User: The target is DNA damage-inducible protein I: MFVELIYDKRNFAGLPGARETILNELTKRMQRIFPEAEVRVKPMMTLPAINTDASKHEKELISRTVQEMFEEADMWLTEE

The starting nanobody, numbered sequentially along its chain, is: DVQLVESGGGLVQAGGSLRLSCAASGFLISISRMYWGRQAPGKGREWVSDIFPPFTLIYYASSVKGRFTISRDNAKNTLYLQMNNLKPEDTALYYCVKVGRRYGTPYEVWGQGTQVTVSS

In silico complex, binder last:
């Protein structure tokens, strides 16, 4: 299984190292639910997307996990 | 500390325009769910517009759709509400809200608000 998050890099322009930070956090959360998942992140200037070979049911769980991850961004992405 | 400071309110004639600002500190608006709400005198709070940038989601209450535009300037860490074709019923205290989550529990941080008064 692979999970690739495409994110709009303009939302993170003031955050040096954002790609690595997002990758680390997404990998941690994905491996909790799918221990063998290969996780990738791709900064682009486009609408956010999730690319995966996961089933429909698994993709719903992946999508919810990503949403919760960003709702909790103060815990893992804030500089203070 | 997370803080929200609204500005740009005032007295305006019906049909006029105002742009509200919400200056944020202690967090990044570029990745945060935020909304504008309003409270008219003697009435309950009303949701106006919502933005969640990582998912590029923007929503408007039906009463303001087509007249109000939510936007942001990430470099200034500031949320905006452009209000056009204002009506007397738009008279209210307008406030911005940051929505977050800690260990699965949602929370909100509120600004103090800016008064908008639309005269006929």
């Amino acid at each position: 299984m692979f999970v690739e998050l495409i994110y709009d890099k303009r939302n993170f322009a003031g955050l040096p190292g954002a790609r690595e930070t997002i990758l680390n956090e997404l990998t941690k959360r994905m491996q909790r639910i799918f221990p063998e998942a290969e996780v990738r992140v791709k900064p682009m200037m486009t609408l956010p997307a999730i690319n995966t070979d996961a089933s429909k049911h698994e993709k719903e769980l992946i999508s919810r996990t990503v949403q919760e991850m960003f709702e909790e961004a103060d815990m893992w992405l804030t500089e203070e | 500390d997370v803080q929200l400071v609204e500005s740009g309110g005032g007295l305006v004639q019906a049909g006029g325009s105002l742009r509200l600002s919400c200056a944020a500190s202690g967090f990044l608006i570029s990745i945060s769910r935020m909304y504008w709400g309003r409270q008219a005198p003697g009435k309950g709070r009303e949701w106006v517009s919502d933005i969640f940038p990582p998912f590029t989601l923007i929503y408007y209450a039906s009463s303001v759709k087509g007249r109000f535009t939510i936007s942001r300037d990430n470099a200034k860490n500031t949320l905006y509400l452009q209000m056009n074709n204002l009506k007397p019923e738009d008279t209210a205290l307008y406030y911005c809200v940051k929505v977050g989550r800690r260990y699965g529990t949602p929370y909100e941080v509120w600004g103090q608000g800016t008064q908008v008064t639309v005269s006929s």

Expert: All structures and binding outcomes here are computed predictions, not measurements.

User: What does swapping binder phenylalanine 55 to leucine, in CDR2, do?

Expert: The starting design has no reliable pose, so Phe55's contacts are unknown. The swap is a predicted gain and becomes the working design. Leu55 rests against target Gln67, where a smaller hydrophobic side chain may fit more easily.

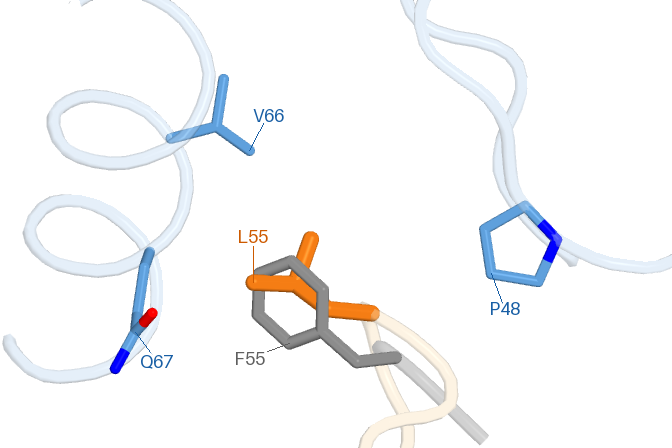
Phenylalanine 55 (gray) to leucine (orange), with target Pro48, Val66 and Gln67 in blue. The close-ups each come from a single predicted structure, whose polar contacts are dashed; the discussion ignores those that don't recur across predictions.

User: And its neighbor, proline 54 to valine?

Expert: Pro54 lies against target Phe70. The variant is predicted to bind worse and cannot be placed confidently. Proline's rigid ring may help shape CDR2.

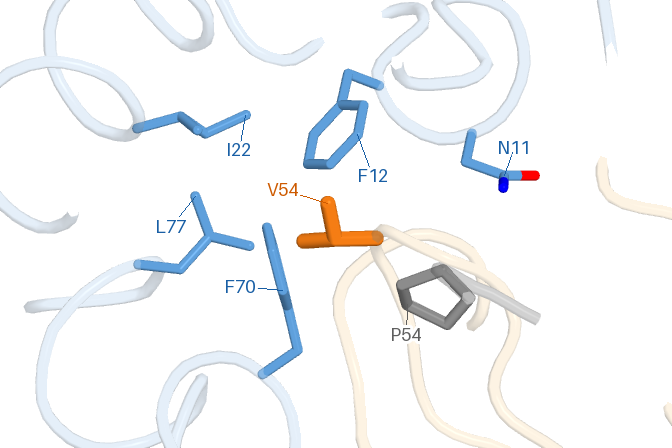
Proline 54 to valine, with target Phe12 and Phe70.

User: What about threonine 105 to glutamate, in CDR3?

Expert: Thr105 has no consistent target contact. The predicted loss is large, leaving no reliable pose. Contacts don't explain it, though added negative charge may be unwelcome near this acidic site.

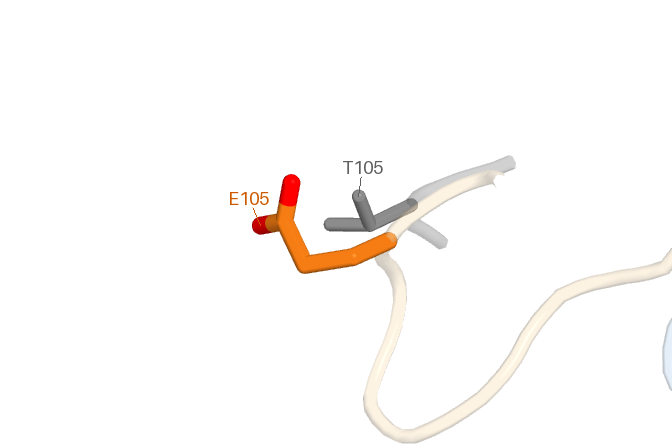
Threonine 105 to glutamate, overlaid on the earlier pose, with no target residue close enough to draw.

User: Back in CDR2, proline 53 to asparagine?

Expert: Pro53 only grazes target Asn11. This trial gives a predicted loss. Asn53 finds no lasting partner, and the loop may become too flexible.

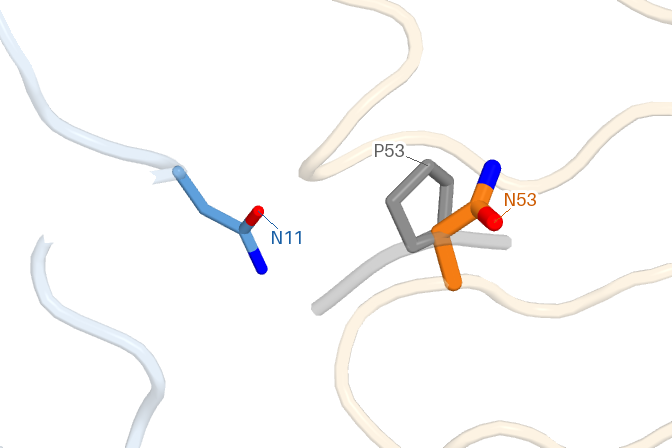
Proline 53 to asparagine, with target Asn11.

User: How does arginine 101 to histidine, in CDR3, fare?

Expert: Arg101 sits against target Glu71 and Glu72, forming a salt bridge and a backbone-to-backbone hydrogen bond with Glu71. The variant is predicted to bind far worse, with no dependable pose. Histidine, shorter and mostly neutral, probably cannot replace that bridge.

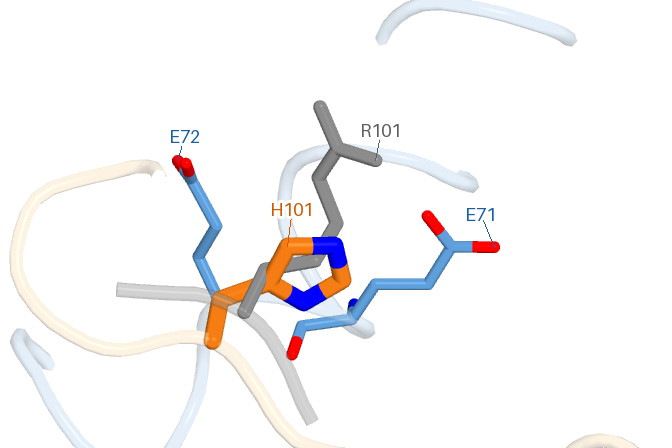
Arginine 101 to histidine, overlaid on the earlier pose, with target Glu71 and Glu72.

User: What if serine 30 to arginine, proline 54 to valine, threonine 56 to glycine and valine 99 to histidine come together?

Expert: Ser30, in CDR1, touches target Asn11 and hydrogen-bonds to its backbone. Pro54 meets target Phe70, Thr56 meets target Leu47 and Pro48, and Val99 has no regular partner. The set is a predicted loss, its pose uncertain. Val54, already unfavorable alone, may contribute.

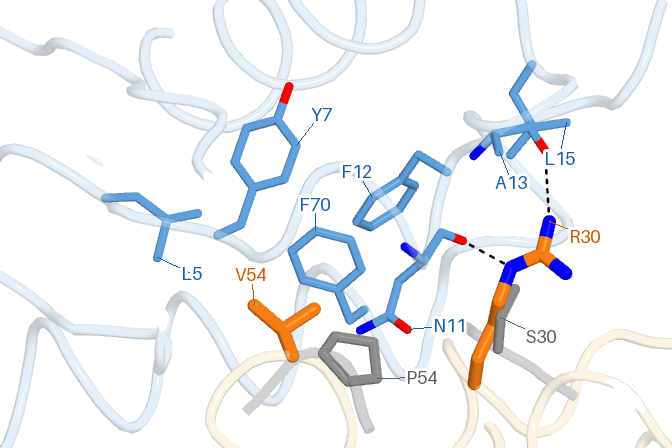
Proline 54 to valine and serine 30 to arginine, with target Asn11, Phe12 and Phe70.

User: And leucine 55 to threonine?

Expert: Leu55 leans on target Gln67. A large predicted loss follows, and no convincing pose emerges. Since threonine is small and polar and phenylalanine bulky, this position seems to suit a medium-sized hydrophobic side chain.

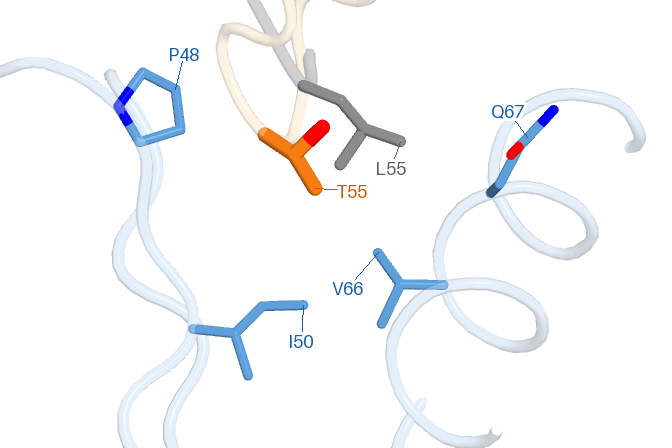
Leucine 55 to threonine, with target Pro48, Val66 and Gln67.

User: What about threonine 56 to isoleucine, valine 99 to tyrosine, glycine 100 to serine and tyrosine 107 to histidine?

Expert: Thr56, in CDR2, touches target Leu47 and Pro48. In CDR3, Val99 lacks a stable contact, Gly100 brushes target Glu71, and Tyr107 hydrogen-bonds to target Asp74. The combination is predicted to bind far better and becomes the working design.

Ile56 keeps the same partners, Tyr99 lies against target Glu71, Ser100 skims target Glu71 and Asp74, and His107 holds no steady contact. Binder Tyr103 gains a backbone hydrogen bond to target Glu72. CDR3 may sit better along the acidic helix, but no single swap can take the credit.

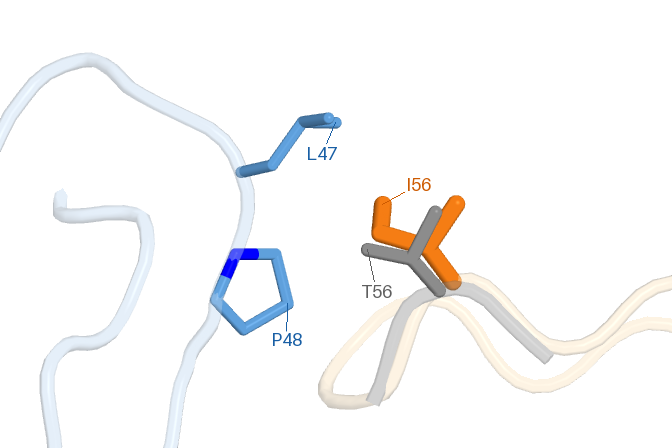
Threonine 56 to isoleucine, with target Leu47 and Pro48.

User: Then isoleucine 56 to glycine?

Expert: Ile56 contacts target Leu47 and Pro48. Removing its side chain brings a predicted gain, so glycine joins the working design. Gly56 only just reaches target Pro48, while binder Pro54 picks up target Phe12. Less bulk or more backbone freedom may let CDR2 settle.

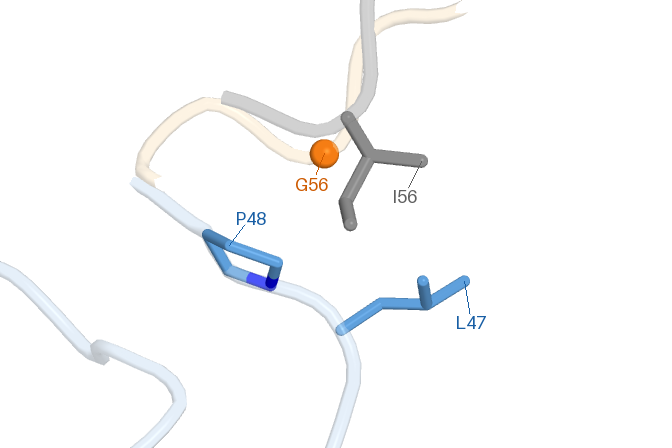
Isoleucine 56 to glycine, with target Leu47 and Pro48.

User: How about serine 30 to threonine, proline 54 to tyrosine, arginine 101 to histidine and tyrosine 103 to leucine?

Expert: Ser30 engages target Asn11, Pro54 target Phe12 and Phe70, and Arg101 target Glu71 and Glu72. Tyr103 touches target Met75 besides bonding to Glu72. This variant is predicted to bind far worse and lacks a trustworthy pose. His101, harmful alone earlier, is one plausible cause.

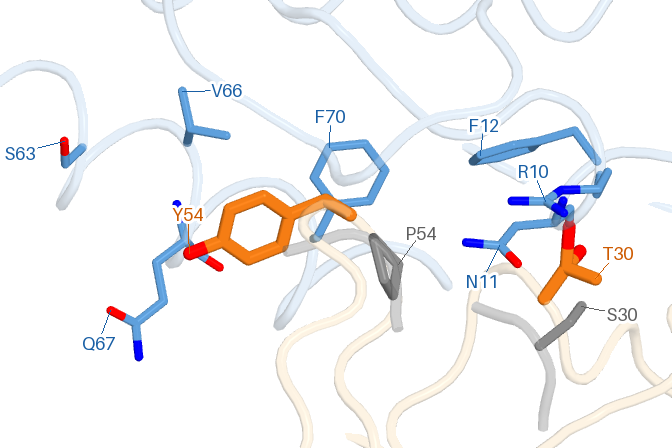
Proline 54 to tyrosine and serine 30 to threonine, with target Asn11, Phe12 and Phe70.

User: And phenylalanine 52 to leucine, with tyrosine 99, arginine 101 and tyrosine 103 each to histidine?

Expert: Phe52, in CDR2, presses against target Phe70 and Glu71, while the other three cover target Glu71, Glu72 and Met75. The result is a large predicted loss, with the pose unresolved. Disturbing several contacts around target Glu71 may be responsible, though the swaps cannot be separated.

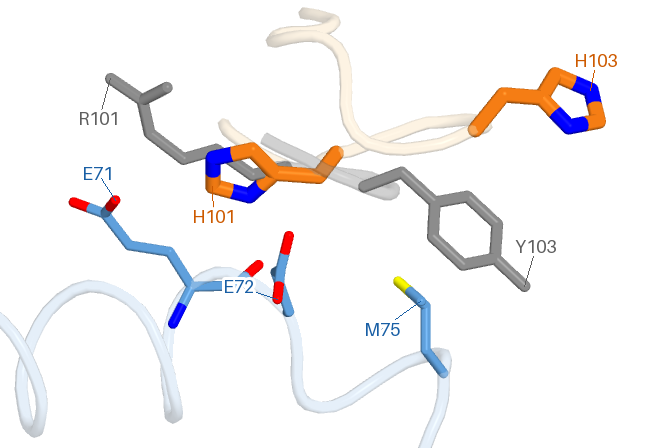
Arginine 101 and tyrosine 103 to histidine, overlaid on the earlier pose, with target Glu71, Glu72 and Met75.

User: What does arginine 101 to phenylalanine do?

Expert: Arg101 pairs its charge with target Glu71. The design is predicted to bind worse. Phe101 keeps the backbone bond and packing there, but not the salt bridge. Binder Tyr99 leaves target Glu71, and binder Tyr103 and Gly104 lose backbone bonds to target Glu72, suggesting that arginine steadies the loop.

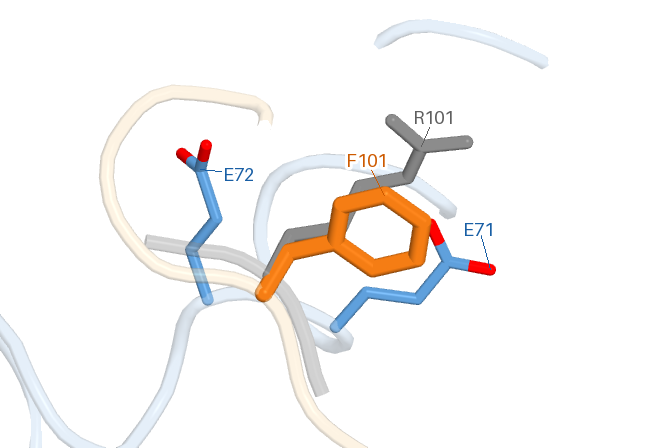
Arginine 101 to phenylalanine, with target Glu71 and Glu72.

User: And arginine 101 to aspartate?

Expert: Arg101 offers positive charge to target Glu71 and Glu72. Reversing it is a predicted loss. Asp101 retains the backbone bond and touches both glutamates, but probably repels them, and binder Tyr103 and Gly104 again lose their bonds.

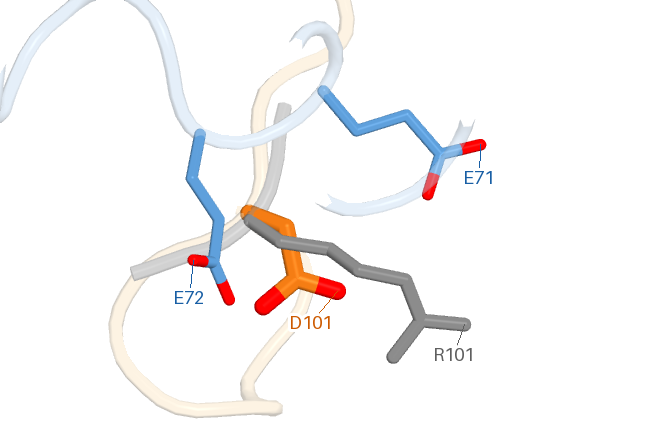
Arginine 101 to aspartate, with target Glu71 and Glu72.

User: What about phenylalanine 52 to methionine?

Expert: Phe52 rests on target Phe70 and Glu71. With methionine, the nanobody is predicted to bind far worse. CDR2 changes partners: Met52 meets target Gln67, Pro53 trades target Asn11 for Phe70, Pro54 trades target Phe12 for Val66, and Leu55 trades target Gln67 for Pro48. The aromatic ring likely keeps the loop aligned.

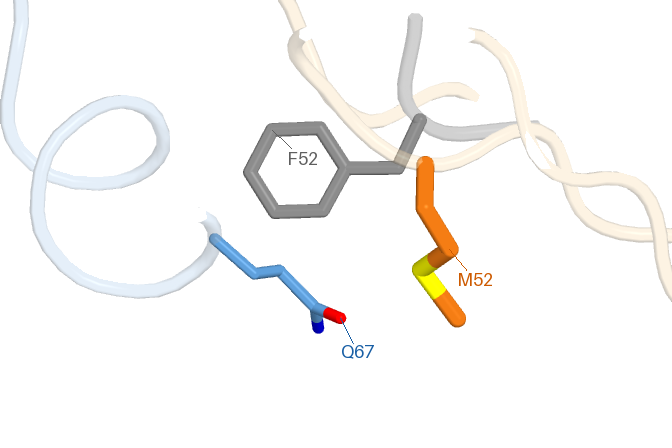
Phenylalanine 52 to methionine, with the old binder overlaid on the new pose beside target Gln67.

User: How do isoleucine 31 to tyrosine, proline 54 to tryptophan, lysine 98 to aspartate and arginine 101 to lysine fare together?

Expert: Ile31 touches target Phe12 and Leu77, and Pro54 target Phe12 and Phe70. Lys98 and Arg101 form salt bridges with target Asp74 and Glu71, respectively. The trial shows a large predicted loss and no credible pose. Crowding by the larger rings and charge reversal at 98 are both possible causes.

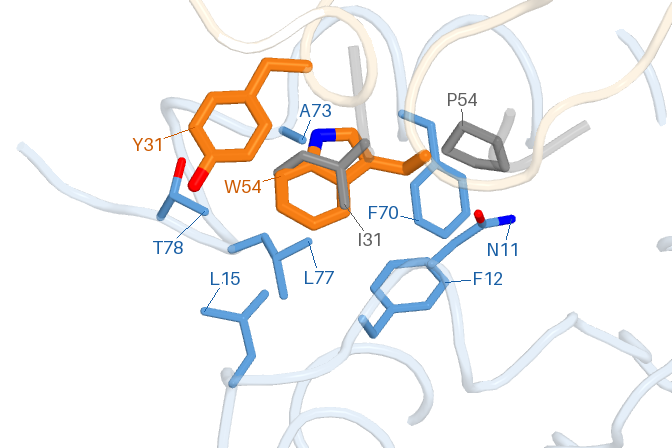
Proline 54 to tryptophan and isoleucine 31 to tyrosine, with target Phe12, Phe70 and Leu77.

User: And serine 30 to arginine, serine 32 to alanine, proline 53 to glutamate and tyrosine 103 to arginine?

Expert: Ser30 and the Pro53 backbone hydrogen-bond to target Asn11, Ser32 has no persistent partner, and Tyr103 engages target Glu72 and Met75. The predicted loss is large. Those contacts survive and Arg30 adds a bond to target Ala13's backbone, although binder framework Arg72 loses its hydrogen bond to target Asn11. These changes hardly explain so large a drop.

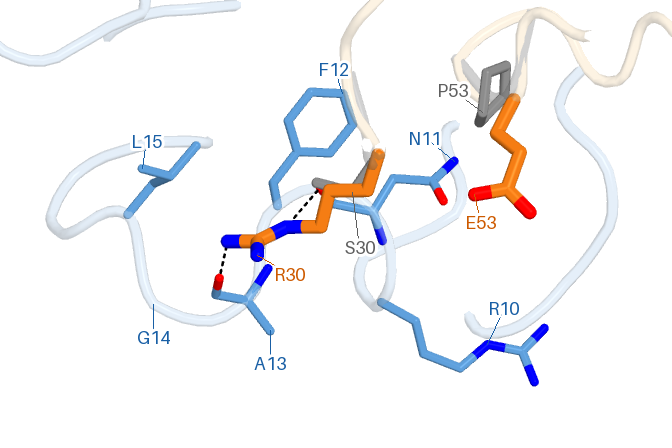
Serine 30 to arginine and proline 53 to glutamate, with target Arg10, Asn11 and Ala13.

User: What about arginine 101 to tyrosine?

Expert: Arg101 spans target Glu71 and Glu72. This variant is predicted to bind worse. Like phenylalanine, Tyr101 keeps the backbone bond and packing with target Glu71, while the salt bridge and the same neighboring contacts disappear. A neutral ring seems a poor substitute for arginine's long, charged side chain.

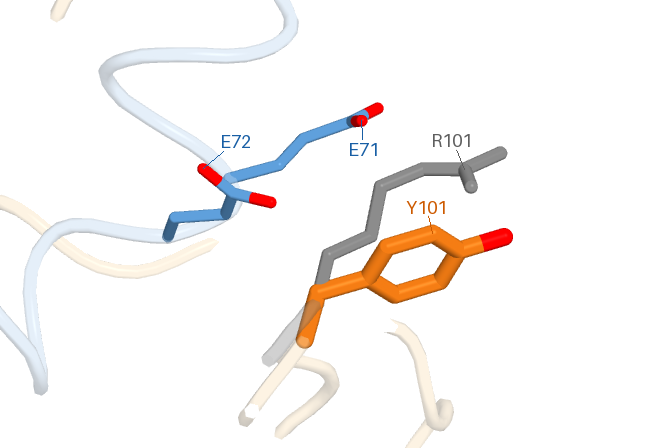
Arginine 101 to tyrosine, with target Glu71 and Glu72.

User: And serine 30 to leucine?

Expert: Ser30 hydrogen-bonds to target Asn11's backbone. The swap brings a large predicted loss. Leu30 touches target Asn11 and Phe12 without that bond, and the extra packing apparently cannot compensate.

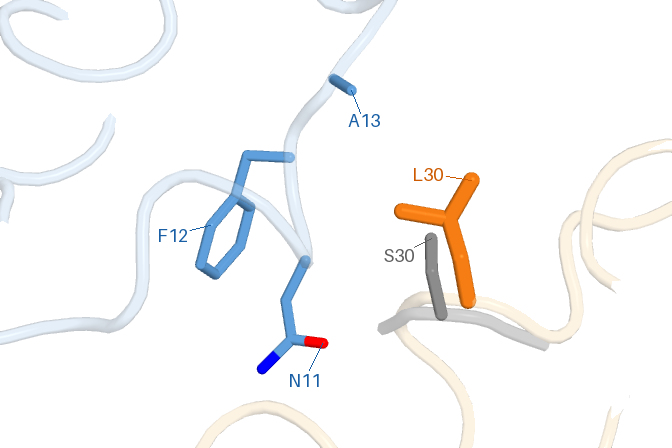
Serine 30 to leucine, with target Asn11, Phe12 and Ala13.

User: Which design is best overall?

Expert: The working design carrying Leu55, Gly56, Tyr99, Ser100 and His107, which is predicted to bind far better than the start: DVQLVESGGGLVQAGGSLRLSCAASGFLISISRMYWGRQAPGKGREWVSDIFPPLGLIYYASSVKGRFTISRDNAKNTLYLQMNNLKPEDTALYYCVKYSRRYGTPHEVWGQGTQVTVSS

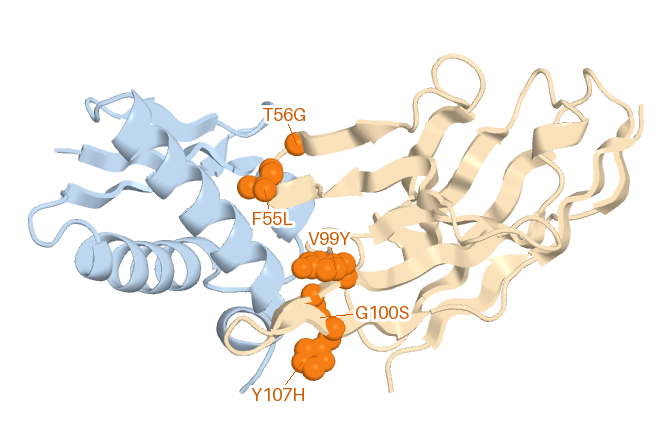
The final complex, with the target pale blue, the binder pale orange and side chains differing from the start as orange spheres.

User: What does this target want from a binder?

Expert: The predictions favor positive side chains facing its acidic stretch: binder Arg33 and Arg101 at target Glu71, Lys98 at target Asp74, and Arg102 at target Glu79. Of these, only Arg101 is varied alone, and it beats every replacement. Binder Tyr99 and Tyr103 add packing, while the CDR3 backbone bonds to target Glu71 and Glu72.

Around target Phe12 and Phe70, they favor a snug nonpolar surface of binder Ile31, aromatic Phe52 and rigid Pro54, flanked by Pro53, medium-sized Leu55, and glycine over isoleucine at 56. Small, polar Ser30 suits target Asn11's backbone.

They argue against acidic residues at binder positions 101 and 105, replacing either CDR2 proline or the ring at 52, and trading Ser30's hydrogen bond for hydrophobic bulk.